Interviewer: The target is glutaminyl-peptide cyclotransferase from Bacteroidota: MEYIDGYLYANQWQLPYILKIDPSNGQVVAKIDLTEVWNGIKQKDPHADVLNGIAYDPATKKIYVTGKWWPELYEVQFTK

The starting minibinder is: QNFSILPKYPIGGDMAGLSDAEIRENLRIQLLMAEAMASQLSSRDYRKVESRLRLVRRLIDSGDFDRAKKNMKILFRMINPLQ

Predicted starting complex, target first:
């Protein structure tokens, strides 16, 4: 779970989703679907496990994601 | 919601063709992730990885990227089973 720019970002348990949550009311305001990334990782490395790991760089405002035993981490950029 | 994903950062991986500045930034981002993952650990488990976190940071700062990459792989291998 990670606090980023006023929102909570959390893995959805055993699903390839990250939830963006408004901490003032607990509402899920967006969902980041990483299904294609997860499918590609599982093909590449059979030891790769669930999505788990969110990092924020306040200097660049970039968000990074990874998972257990993944061989790499990924940058995520939102567009509205 | 629209977003883009760029597979950018092989953990402890080969960065052939990158400048020193690009390698340093790549490793800094990997360490940022390791720190974020470690911050979710219990105090006891954090102590198991703490010295390796500091070592990797020092190696990146001093430009010893070969050792930084090797220790980054070790660091992630230490963190993964604790999650």
């Amino acid at each position: 779970m990670e606090y980023i720019d006023g929102y909570l970002y959390a893995n959805q348990w055993q699903l390839p989703y990250i939830l963006k949550i408004d901490p003032s009311n607990g509402q899920v305001v967006a969902k980041i679907d990483l299904t294609e990334v997860w499918n590609g990782i599982k093909q590449k490395d059979p030891h790769a496990d669930v999505l788990n790991g969110i990092a924020y760089d306040p200097a660049t405002k970039k968000i990074y994601v990874t998972g257990k035993w993944w061989p790499e981490l990924y940058e995520v950029q939102f567009t509205k | 919601q629209n977003f883009s994903i760029l597979p950018k950062y092989p953990i402890g991986g080969d960065m052939a063709g990158l400048s020193d500045a690009e390698i340093r930034e790549n490793l800094r981002i990997q360490l940022l992730m390791a720190e974020a993952m470690a911050s979710q650990l219990s105090s006891r488990d954090y102590r198991k990885v703490e010295s390796r976190l500091r070592l990797v940071r020092r190696l990146i700062d001093s430009g010893d990227f070969d050792r930084a990459k090797k220790n980054m792989k070790i660091l992630f291998r230490m963190i993964n089973p604790l999650q």

Designer: All structures and binding effects discussed here are computed predictions, not experimental measurements.

Interviewer: What does N2H/Q40N do to the binder?

Designer: It is predicted to be tolerated, but without a gain the start remains the current lead. Position 2 keeps its backbone hydrogen bond to target T79, which needs no particular side chain. Helix position 40 only grazes the target either way.

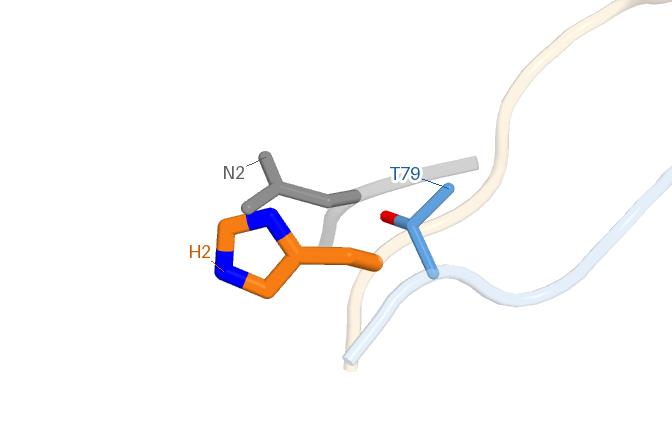
N2H beside target T79, with the old side chain gray, the new one orange and target residues blue. Each close-up shows one of several predicted models, with close polar atoms joined by dashes; a bond that most other predictions lack is treated as absent in the text.

Interviewer: And A36M/Q83K?

Designer: That pair is predicted to be damaging. The terminal lysine adds a hydrogen bond to target N52, and helix position 36 still meets target A55, but binder M37 leaves target T66. The larger residue at 36 may shift the helix.

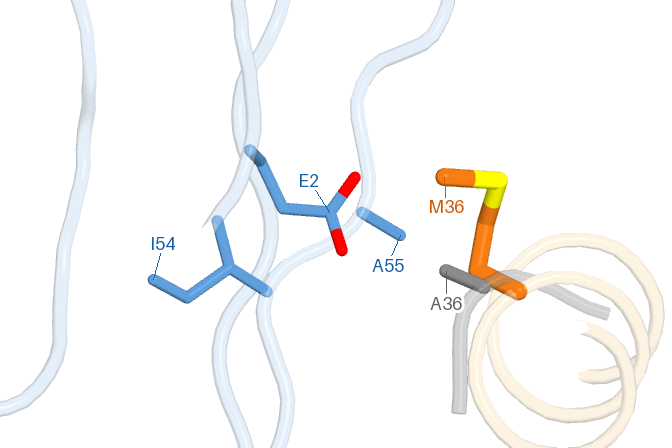
A36M with target E2, I54 and A55.

Interviewer: What about L32N/A36E?

Designer: The prediction is damaging. Binder L32 loses its packing against target D57 and Y64, and binder R28 its salt bridge to D57. The new glutamate sits near target E2, so repulsion may contribute.

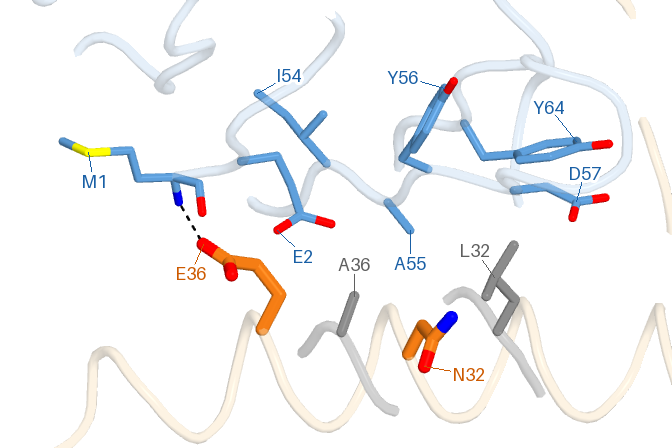
L32N/A36E with target E2, A55, D57 and Y64.

Interviewer: How does F3E/M37T fare?

Designer: It is predicted to be tolerated, and is not kept. Strand position 3 gives up target I32, D33, V76 and F78, and helix position 37 leaves target T66. The strand loses backbone bonds to target Q77 and T79 but gains one to E75, which may partly compensate.

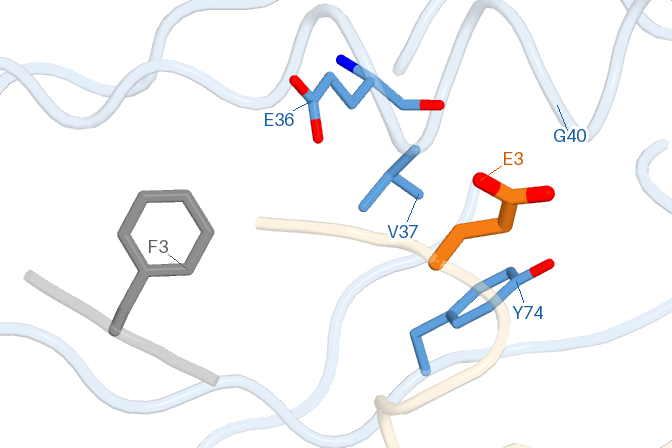
F3E, with the old binder laid onto the new pose, near target E36, V37 and Y74.

Interviewer: And Y9V/R28K?

Designer: These changes are predicted to be tolerated, leaving the lead as it is. Valine preserves the strand's backbone bond and packing with target L73. The salt bridge to target D57 disappears, suggesting it is dispensable.

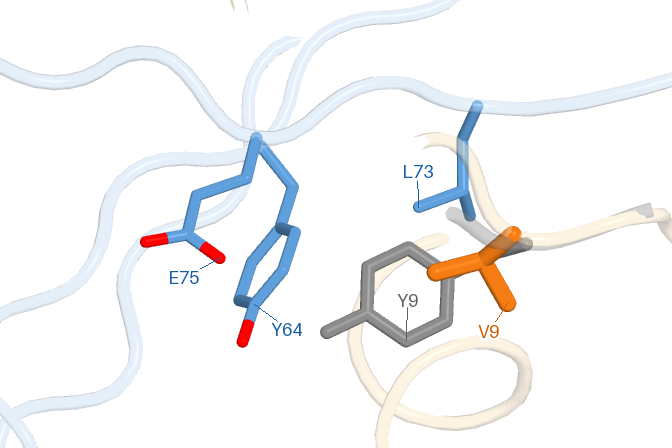
Y9V with target Y64, L73 and E75.

Interviewer: What happens with F3H/L32P/Q40L/R77E?

Designer: Together they are predicted to be damaging. Histidine retains only part of the phenylalanine's packing, while positions 40 and 77 stay peripheral. Proline loses target D57 and Y64 and may distort the first helix, though its effect is not isolated.

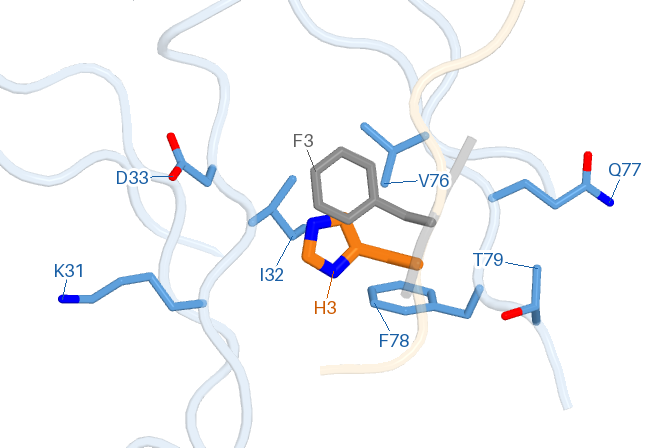
F3H with target I32, D33, V76 and F78.

Interviewer: And R28G/M33L?

Designer: This round is predicted to be damaging. Binder M33 nestles among target strand residues G53 to A55, Y64 to T66, and L73; leucine misses Y64 and V65. Glycine removes the salt bridge and may also loosen the helix.

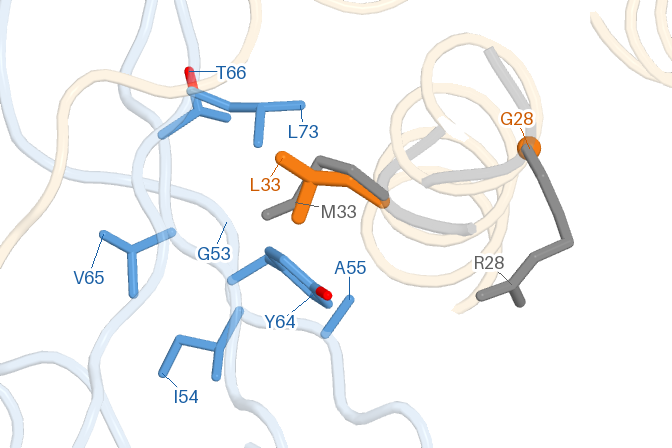
R28G/M33L with target A55, Y64, V65 and L73.

Interviewer: How about L32N/M33E?

Designer: It is predicted to be severely damaging. Glutamate hydrogen-bonds to the backbone of target I54, A55 and V65, but that probably cannot repay the cost of burying a charge. Asparagine again gives up the leucine's packing.

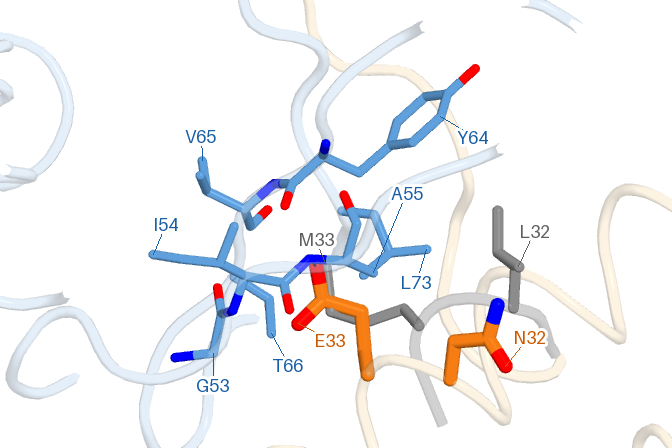
L32N/M33E with target I54, A55, Y64 and V65.

Interviewer: What of S4A/Y9H?

Designer: The pair is predicted to be tolerated, with no gain to carry forward. Both strand positions keep their backbone bonds, to target Q77 and L73, and the histidine ring lies against target Y64 and L73 as tyrosine does.

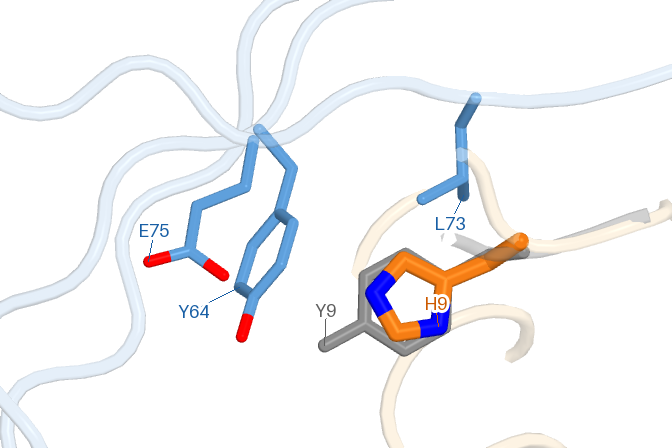
Y9H with target Y64, L73 and E75.

Interviewer: And Q1M/F3A/S4T/N80S?

Designer: This set is predicted to be advantageous and becomes the current lead. Where binder Q1 only rests on target A30, methionine also reaches target I32 and forms backbone bonds with K31 and D33. Binder A3 moves to target L34, perhaps making room. Positions 4 and 80 keep their bonds to target Q77 and W69. Added strand pairing is a plausible cause, but no single change can take the credit.

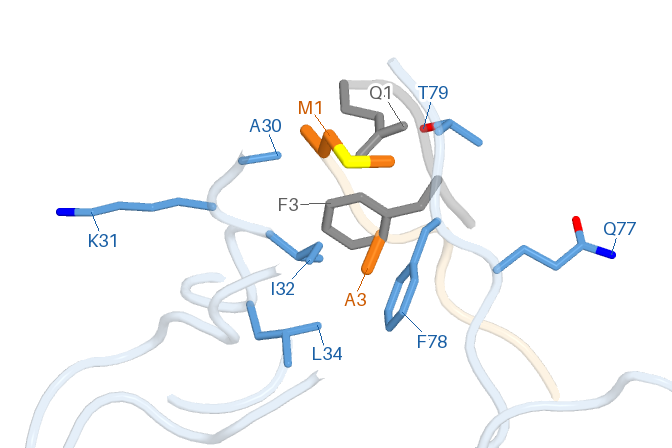
Q1M/F3A with target A30, K31, I32 and L34.

Interviewer: What does I29Y/L32F do to that lead?

Designer: The predicted effect is severely damaging. Position 29 still meets target Y64, but position 32 trades Y64 for target Y56, and the salt bridge to target D57 goes. Two rings a helical turn apart may be too bulky here.

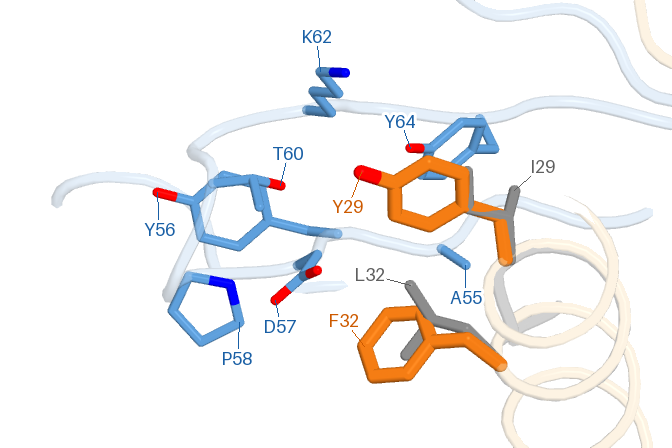
I29Y/L32F with target A55, Y56, D57 and Y64.

Interviewer: And I11M/Q40N?

Designer: They are predicted to be damaging. Loop position 11 keeps target P71 and E72 and adds T66 and L73, while position 40 swaps packing on target M1 for a bond to its backbone. These contacts do not explain the decline.

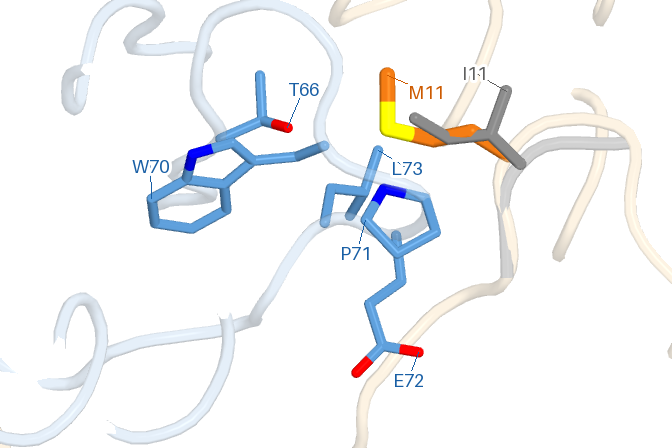
I11M with target T66, P71, E72 and L73.

Interviewer: How does I29L/S80Y do?

Designer: It comes out as damaging in the prediction. Leucine keeps target Y64, but binder L32 loses it. On the third helix, tyrosine adds target K68 and bonds to the backbone of target W70 instead of W69. Either rearrangement could be responsible.

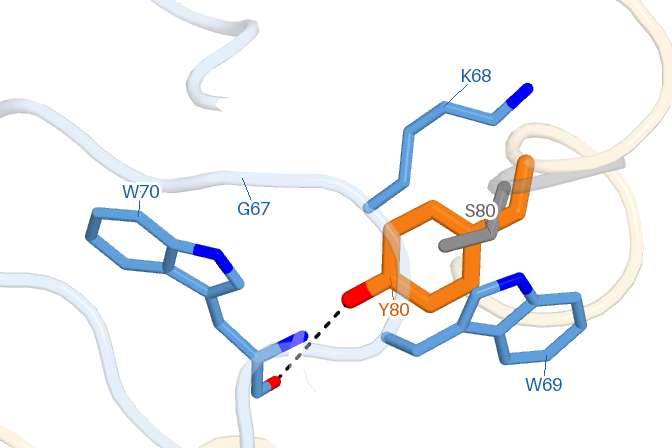
S80Y with target K68, W69 and W70.

Interviewer: What about P7R/Q83S?

Designer: The pair is predicted to be advantageous, giving a new current lead. Binder Q83 merely leans on target K68, whereas serine hydrogen-bonds to target N52 and, through its backbone, to K68. Position 7 keeps its backbone bond to target E75, and replacing proline may ease the strand's geometry. Either change could be helping.

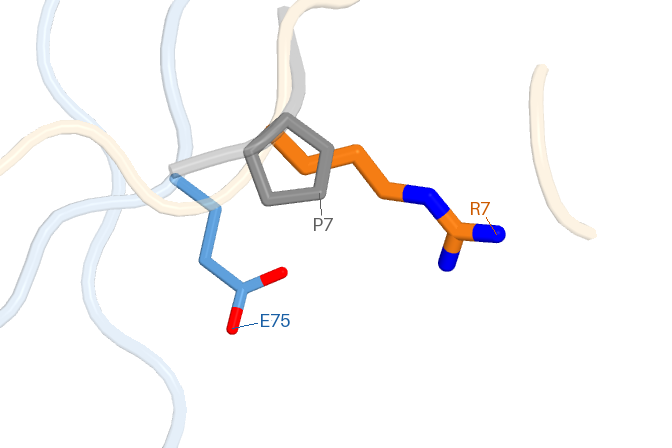
P7R beside target E75.

Interviewer: And Y9F/L32E/Q40L/S80R?

Designer: That combination is predicted to be severely damaging. Positions 9 and 40 keep their contacts, and arginine finds new bonds to target T66, G67 and W70. The likeliest culprit is binder E32, which loses target A55 and Y64 and puts a negative charge beside target D57.

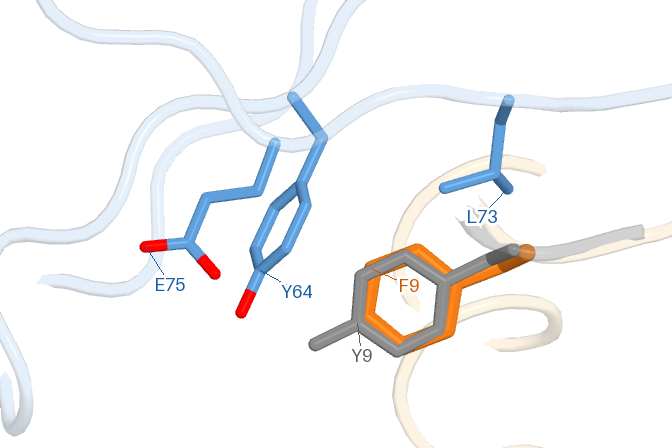
Y9F with target Y64, L73 and E75.

Interviewer: What comes of N2L/R54K?

Designer: It is predicted to be tolerated, and the lead stands. The backbone bond from position 2 to target T79 persists, and position 54, on the second helix, has no lasting contact with the target.

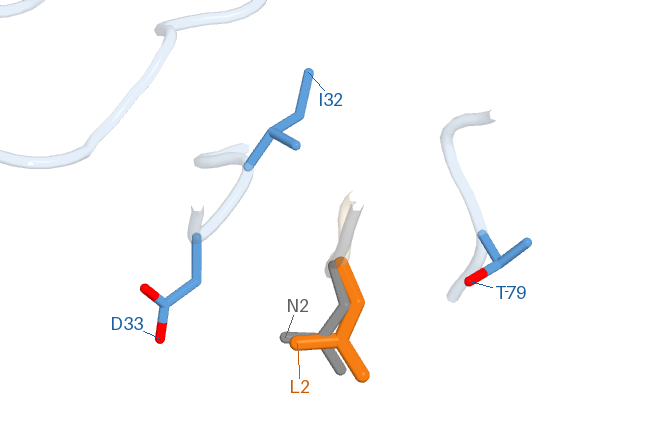
N2L with target I32, D33 and T79.

Interviewer: And R7L/M37Q?

Designer: This is also predicted to be tolerated, and is not adopted. Leucine keeps the backbone bond to target E75, suggesting the arginine's charge is unnecessary. Glutamine exchanges packing against target T66 for a bond to the backbone of target N52.

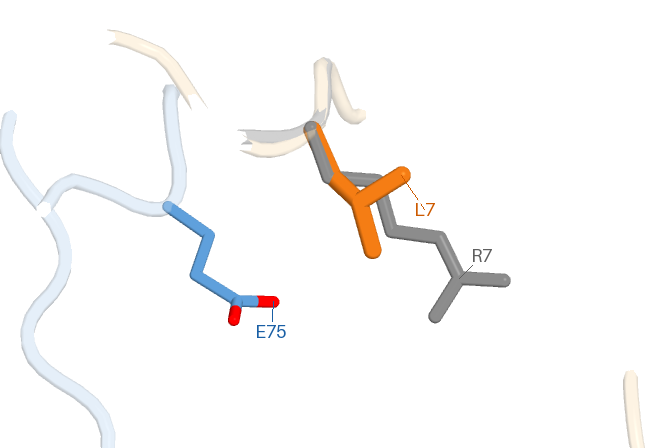
R7L beside target E75.

Interviewer: Which design is best overall?

Designer: The one carrying Q1M/F3A/S4T/P7R/N80S/Q83S, which is predicted to be far better than the start and has a confidently modelled interface: MNATILRKYPIGGDMAGLSDAEIRENLRIQLLMAEAMASQLSSRDYRKVESRLRLVRRLIDSGDFDRAKKNMKILFRMISPLS

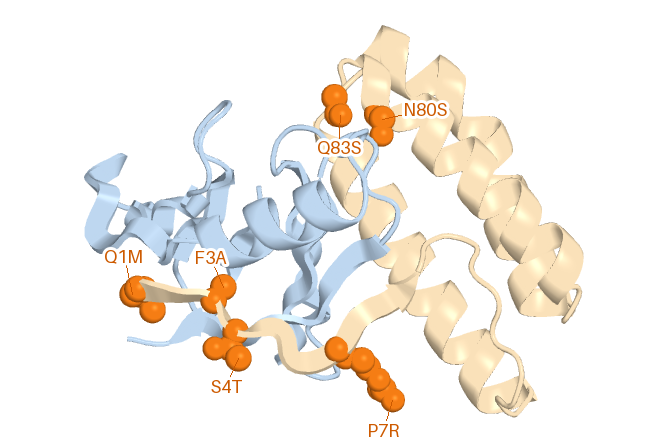
The final complex, with the target pale blue, the binder pale orange and side chains that differ from the start as orange spheres.

Interviewer: So what does this target want from a binder?

Designer: The predictions favor a strand and adjoining loop paired, backbone to backbone, along target P71 to T79. Binder positions 2, 4, 7 and 9 accept different side chains. Methionine at 1 with alanine at 3 accompanies extra pairing to target K31 and D33, and the best design keeps isoleucine at 11.

On the first helix, they favor aliphatic residues against the target's A55, Y64 and L73 surface: binder I29, L32, M33 and a small A36. Every round that alters one of these is predicted to be damaging, though always with other changes present. Avoid acids, proline and added bulk there, especially an acid near target D57.

At the binder's far end, the favored design has small polar serines at 80 and 83, hydrogen-bonding to target W69, N52 and K68. Tyrosine or arginine at 80 appears only in rounds predicted to be damaging.